The target was the HipA N-terminal subdomain 1 domain-containing protein.

Target sequence: MKQAIVYWKTLKAGILTESDEGYSFAYDKDYLTMPEAQGISLTMPLREEPFQSNMLHPFFDGLIPEGWLLDIAQKNWKIDSRDRMALLLACCRDCIGAVSIEPLNTTEDDE

Starting minibinder sequence: SNYSPEFLAKKAIIYEAYLANMSLLKRLYVENPGIITDEEYQRIEKEIVDRKNRKLEALYASQ

Nothing was measured experimentally; all structures and binding outcomes are computational predictions.

With binder leucine 19 swapped to serine and leucine 28 to arginine, predicted binding was greatly reduced. The leucines had rested against target Ile96 and Gly97, and Asn76 and Trp77, respectively. The variant could not be placed reliably, so lost hydrophobic packing was only a plausible cause. The starting sequence remained the working design.

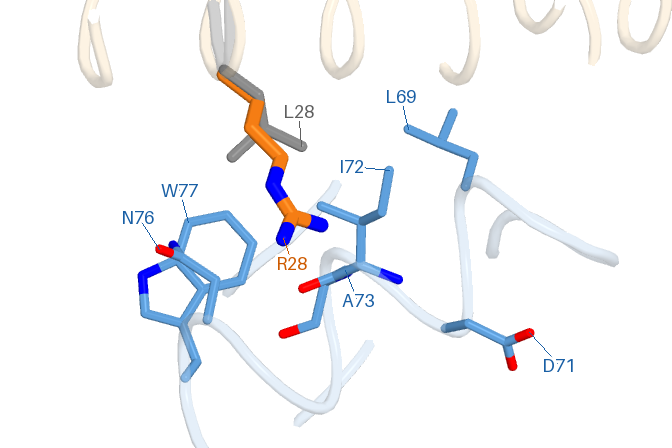
Leucine 28 (gray) to arginine (orange), overlaid on the earlier pose, with target residues including Asn76 and Trp77 in blue. The close-ups each come from a single predicted structure, whose polar contacts are dashed; the discussion ignores those that don't recur across predictions.

The computed effect of glutamate 16 to aspartate, serine 23 to phenylalanine and arginine 51 to serine was strongly negative. Positions 16 and 23 lost hydrogen bonds to the target backbone at Ala98 and Ile96, and position 51 its salt bridge to target Glu66. New packing by binder Phe23 apparently could not compensate.

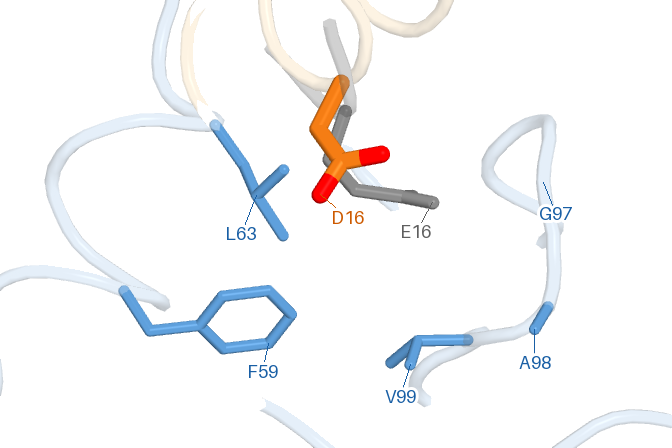
Glutamate 16 to aspartate, near target Phe59, Leu63 and Ala98.

A design combining serine 23 to isoleucine, leucine 25 to tyrosine and arginine 51 to histidine was predicted to bind worse than the working design. Binder Tyr25 reached target Pro65, Ile72 and Ala73 and hydrogen-bonded to the Leu69 backbone. Losing the position 51 salt bridge and backbone hydrogen bonds from binder positions 16, 21 and 23 may have outweighed this.

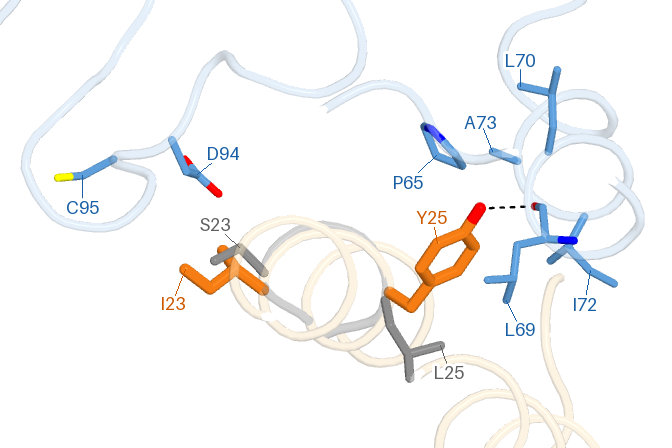
Leucine 25 to tyrosine and serine 23 to isoleucine, near target Leu69, Ile72 and Cys95.

Under glutamate 16 to leucine and leucine 28 to alanine, modelled affinity moved sharply downward. Binder Leu16 met target Phe59 but could not hydrogen-bond to Ala98, while binder Ala28 seemed too short to reach target Asn76 and Trp77.

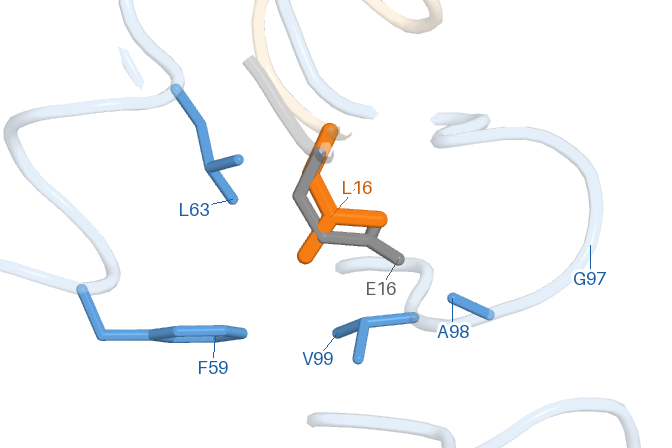
Glutamate 16 to leucine, near target Phe59, Gly97 and Ala98.

After serine 23 to arginine, leucine 24 to aspartate and arginine 27 to tyrosine, predicted affinity worsened greatly. No dependable model of the complex emerged. Binder Leu24 had sat among target Pro65, Leu69, Trp77 and Cys91, a nonpolar pocket where burying a carboxylate would probably be costly.

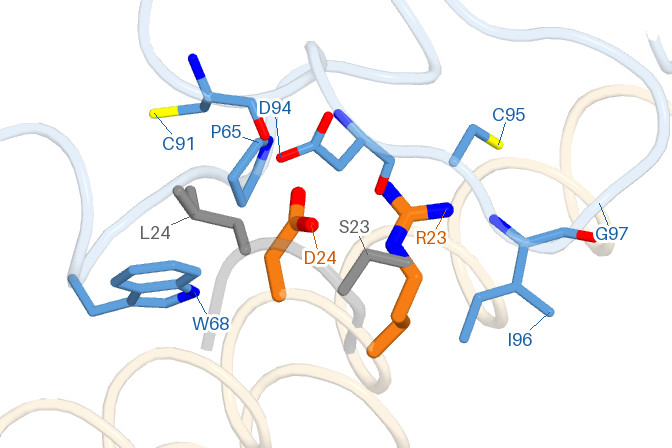
Leucine 24 to aspartate and serine 23 to arginine, near target Pro65, Cys91 and Cys95.

With leucine 19 to isoleucine, asparagine 21 to histidine and lysine 55 to arginine applied, predicted binding was enhanced. Binder Asn21 had hydrogen-bonded to the target backbone at Leu63; histidine instead bonded at Gly62 and Ile64 and lay against Ile64, Pro65 and Glu66. Binder Arg55 preserved a salt bridge to target Glu66, and position 19 only grazed target Ile96. A ring that both packs and hydrogen-bonds may suit this loop, although its contribution was not isolated. This became the working design.

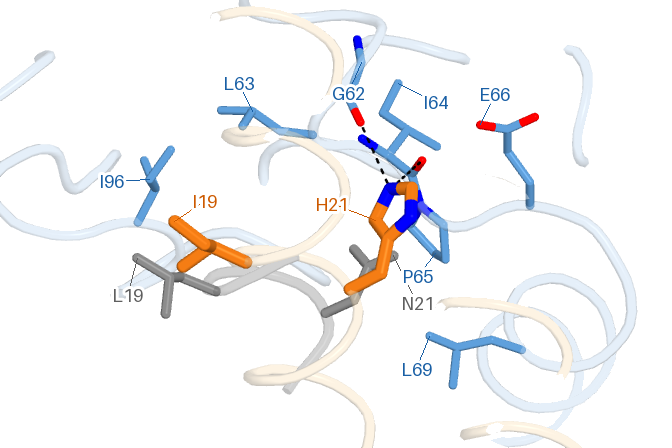
Asparagine 21 to histidine and leucine 19 to isoleucine, near target Gly62, Ile64 and Ile96.

The predicted effect of isoleucine 19 to valine and leucine 28 to alanine was strongly negative. Neither smaller side chain stayed in contact with the target. Since binder Ile19 had made little contact, uncovering target Trp77 at position 28 was the likelier cause.

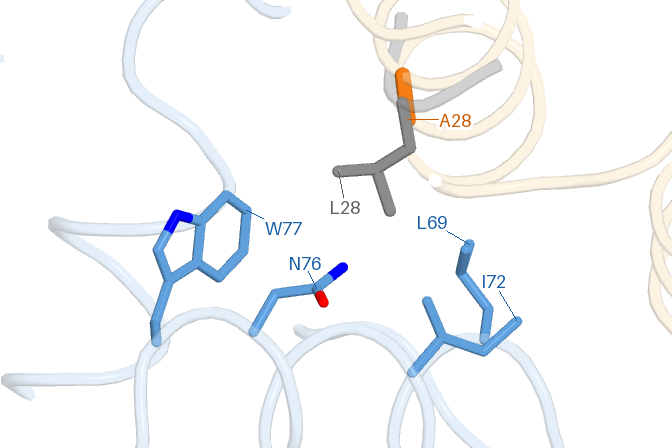
Leucine 28 to alanine, near target Asn76 and Trp77.

The design with isoleucine 13 to lysine, leucine 24 to alanine and arginine 51 to lysine was computed to bind far worse. Binder Lys51 still paired with target Glu66, but alanine left the pocket at position 24 largely empty, and position 13 gave up its packing against target Thr43 and Pro58. The hydrophobic losses probably dominated.

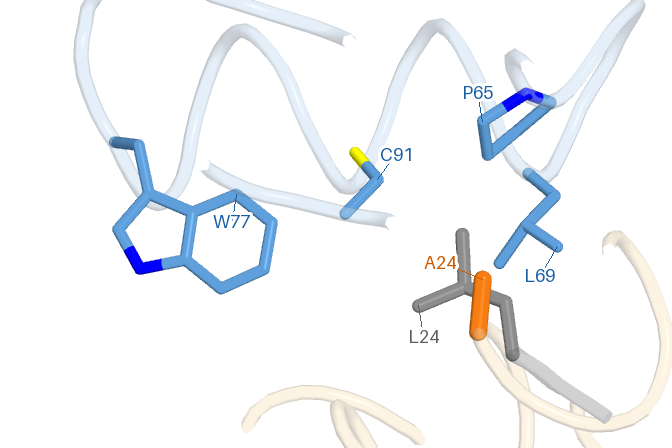
Leucine 24 to alanine, among target Pro65, Leu69, Trp77 and Cys91.

Under alanine 12 to isoleucine, glutamate 16 to tryptophan and glutamate 40 to valine, expected affinity moved downward. Position 16 traded target Phe59 for Ile96, Gly97 and Val99, position 12 loosened against target Leu42, and position 40 stayed on target Trp68. Binder Arg27 lost its hydrogen bond to target Cys91. These mixed changes identified no single cause.

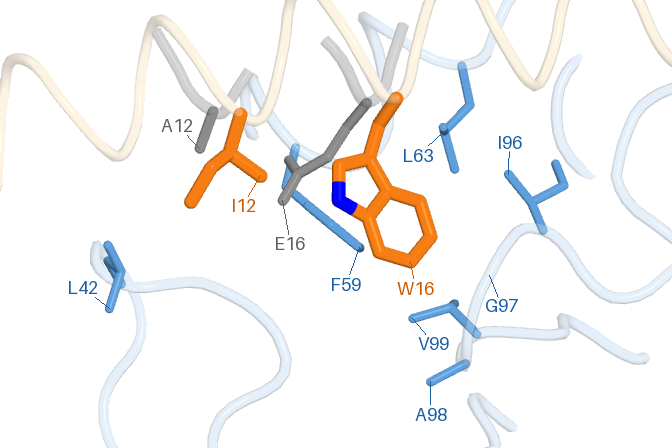
Glutamate 16 to tryptophan and alanine 12 to isoleucine, near target Leu42, Phe59 and Ile96.

Following leucine 8 to isoleucine, leucine 25 to isoleucine and arginine 27 to leucine, modelled affinity worsened substantially. Position 8 remained peripheral, but binder Ile25 lost target Leu69, and binder Leu28 slipped off target Trp77. A leucine side chain at 27 also could not replace arginine's hydrogen bond to the target Cys91 backbone.

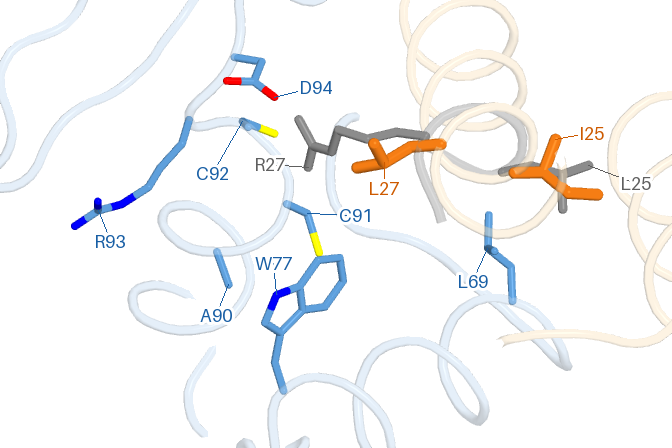
Arginine 27 to leucine and leucine 25 to isoleucine, near target Leu69, Trp77 and Cys91.

With alanine 9 to valine, leucine 24 to tyrosine and isoleucine 35 to threonine applied, predicted binding was reduced. Positions 9 and 35 kept their contacts. Binder Tyr24 occupied the pocket and hydrogen-bonded to target Trp77, but binder Leu28 lost that same tryptophan, suggesting that the larger ring disturbed nearby packing.

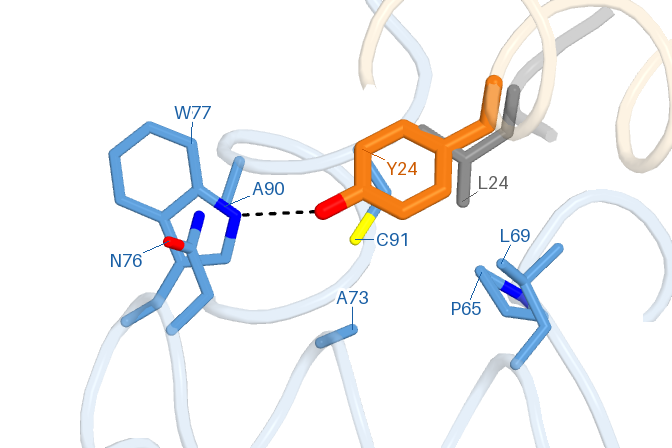
Leucine 24 to tyrosine, among target Pro65, Leu69, Ala73 and Trp77.

The computed effect of glutamate 16 to aspartate and valine 30 to lysine was positive, and both swaps entered the working design. Binder Asp16 kept target Phe59 and added Ile96, whereas neither residue at position 30 engaged the target consistently. The shorter acid may have fitted better, though an indirect effect of lysine could not be excluded. Its earlier appearance in a poorer design had involved different accompanying swaps and a different background.

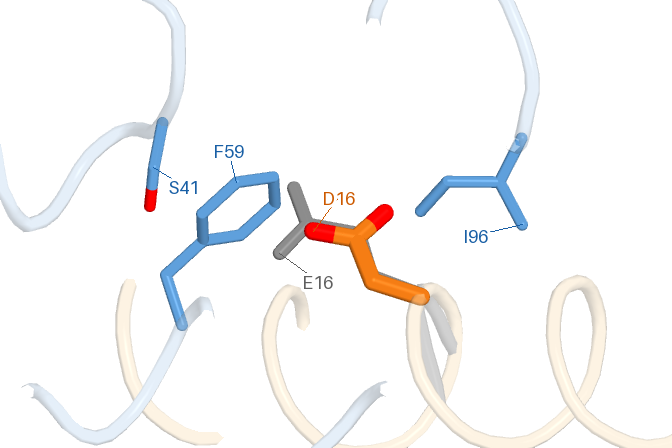
Glutamate 16 to aspartate, near target Ser41, Phe59 and Ile96.

Against this working design, a variant carrying alanine 12 to tyrosine, leucine 28 to glutamate and isoleucine 35 to phenylalanine was predicted to bind far worse. The tyrosine settled on target Leu42 and the phenylalanine on target Ile72 and Asn76. Binder Glu28, however, merely brushed target Trp77, and the added aromatic packing apparently did not offset that loss.

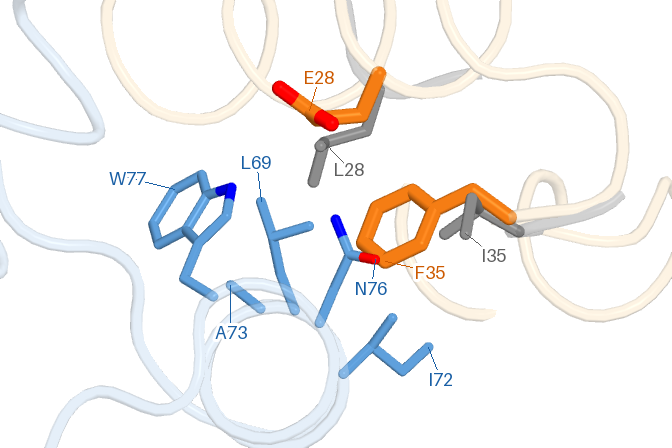
Leucine 28 to glutamate and isoleucine 35 to phenylalanine, near target Ile72, Asn76 and Trp77.

Under isoleucine 13 to lysine, arginine 43 to lysine and glutamate 47 to histidine, computed affinity fell steeply. Binder Ile13 had covered target Thr43, Pro58 and Phe59; lysine only skimmed Pro58, consistent with a charge suiting this patch poorly. Position 43 still met target Trp68, but position 47 lost its hydrogen bond to that residue's backbone.

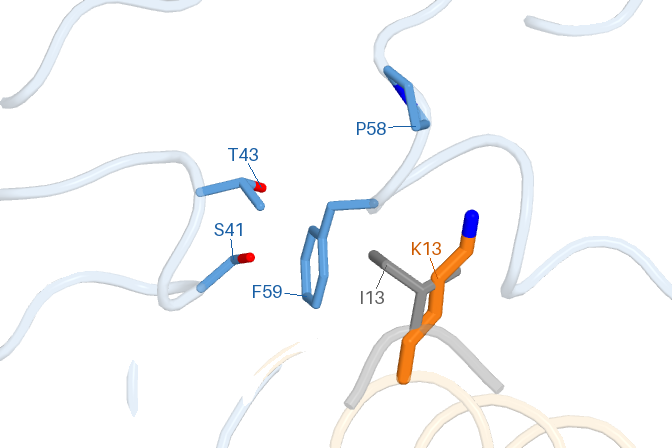
Isoleucine 13 to lysine, near target Thr43, Pro58 and Phe59.

After arginine 27 to glutamine and arginine 51 to phenylalanine, predicted affinity worsened. Glutamine removed a positive charge close to target Arg93, but also the hydrogen bond to the target Cys91 backbone. Phenylalanine lay against target Glu66 and Gly67 without a salt bridge. The lost polar interactions seemed to matter more than any relief of repulsion.

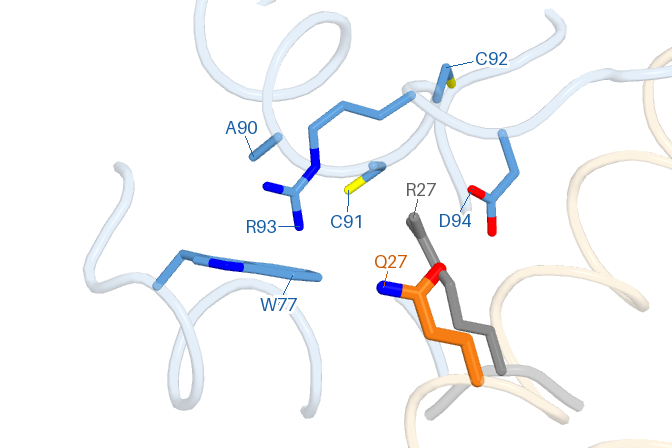
Arginine 27 to glutamine, near target Cys91, Arg93 and Asp94.

With leucine 28 to glutamine and glutamate 31 to arginine applied, expected binding was much reduced. Position 31 exchanged a salt bridge with target Arg93 for one with Asp94. Binder Gln28 and Leu24 were both out of contact with target Trp77, again implicating that hydrophobic cluster.

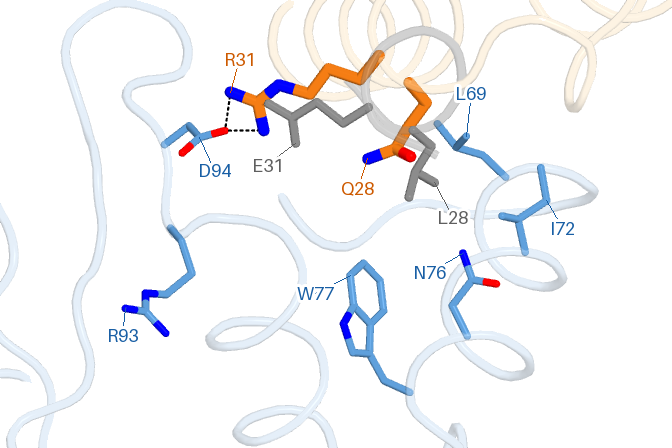
Leucine 28 to glutamine and glutamate 31 to arginine, near target Trp77, Arg93 and Asp94.

The predicted effect of isoleucine 13 to leucine, serine 23 to asparagine and arginine 43 to alanine was positive, and all were kept. Binder Leu13 retained target Thr43, Pro58 and Phe59, and binder Ala43 still touched target Trp68. At position 23, serine had hardly reached target Cys95, whereas asparagine hydrogen-bonded to its backbone, a plausible source of the gain that was not tested alone.

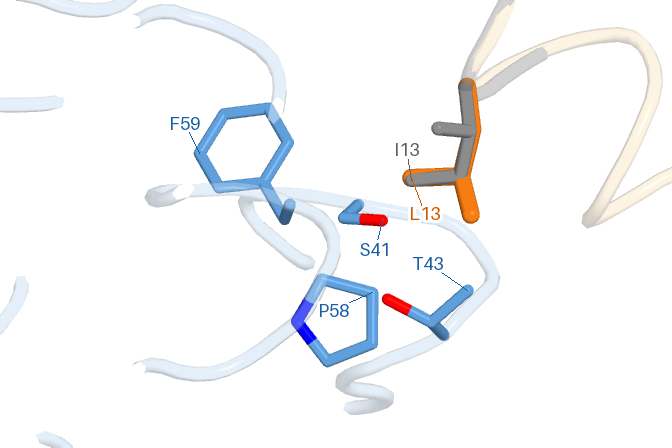
Isoleucine 13 to leucine, near target Thr43, Pro58 and Phe59.

This design was the best overall and was predicted to bind far better than the start, with a confidently modelled interface. It carried the new residues Leu13, Asp16, Ile19, His21, Asn23, Lys30, Ala43 and Arg55.

Final sequence: SNYSPEFLAKKALIYDAYIAHMNLLKRLYKENPGIITDEEYQAIEKEIVDRKNRRLEALYASQ

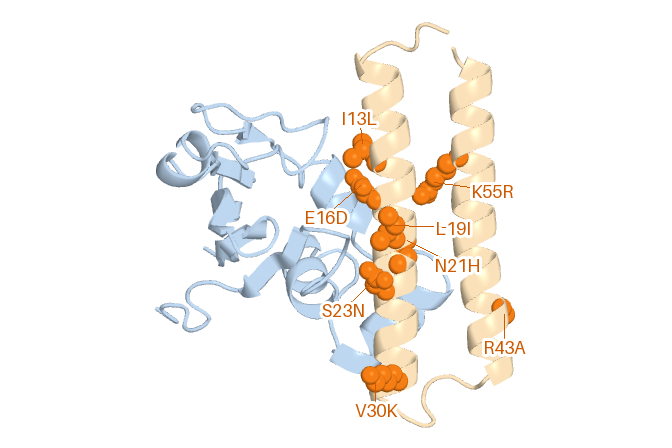
The final complex, with the target in pale blue, the binder in pale orange and side chains differing from the start as orange spheres.

The predictions favored an aliphatic face on the binder's first helix: leucine or isoleucine at 13 against target Pro58 and Phe59, leucine at 24 in the target pocket of Pro65, Leu69, Trp77 and Cys91, and leucines at 25 and 28 against target Leu69 and Trp77. Around this face they favored aspartate at 16 and side chains that hydrogen-bond to the target backbone, namely binder His21, Asn23 and Arg27. On the second helix, they favored arginines at 51 and 55 beside target Glu66, and glutamate at 47 with packing from 40, 43 and 44 at target Trp68, where alanine sufficed at 43.

Because swaps always came in groups, these preferences remain inferences. The predictions most consistently disfavored a small, polar or charged replacement for binder Leu28. They also went against designs with lysine at 13, bulky residues at 23, a smaller, charged or aromatic residue at 24, or no arginine at 27 or 51.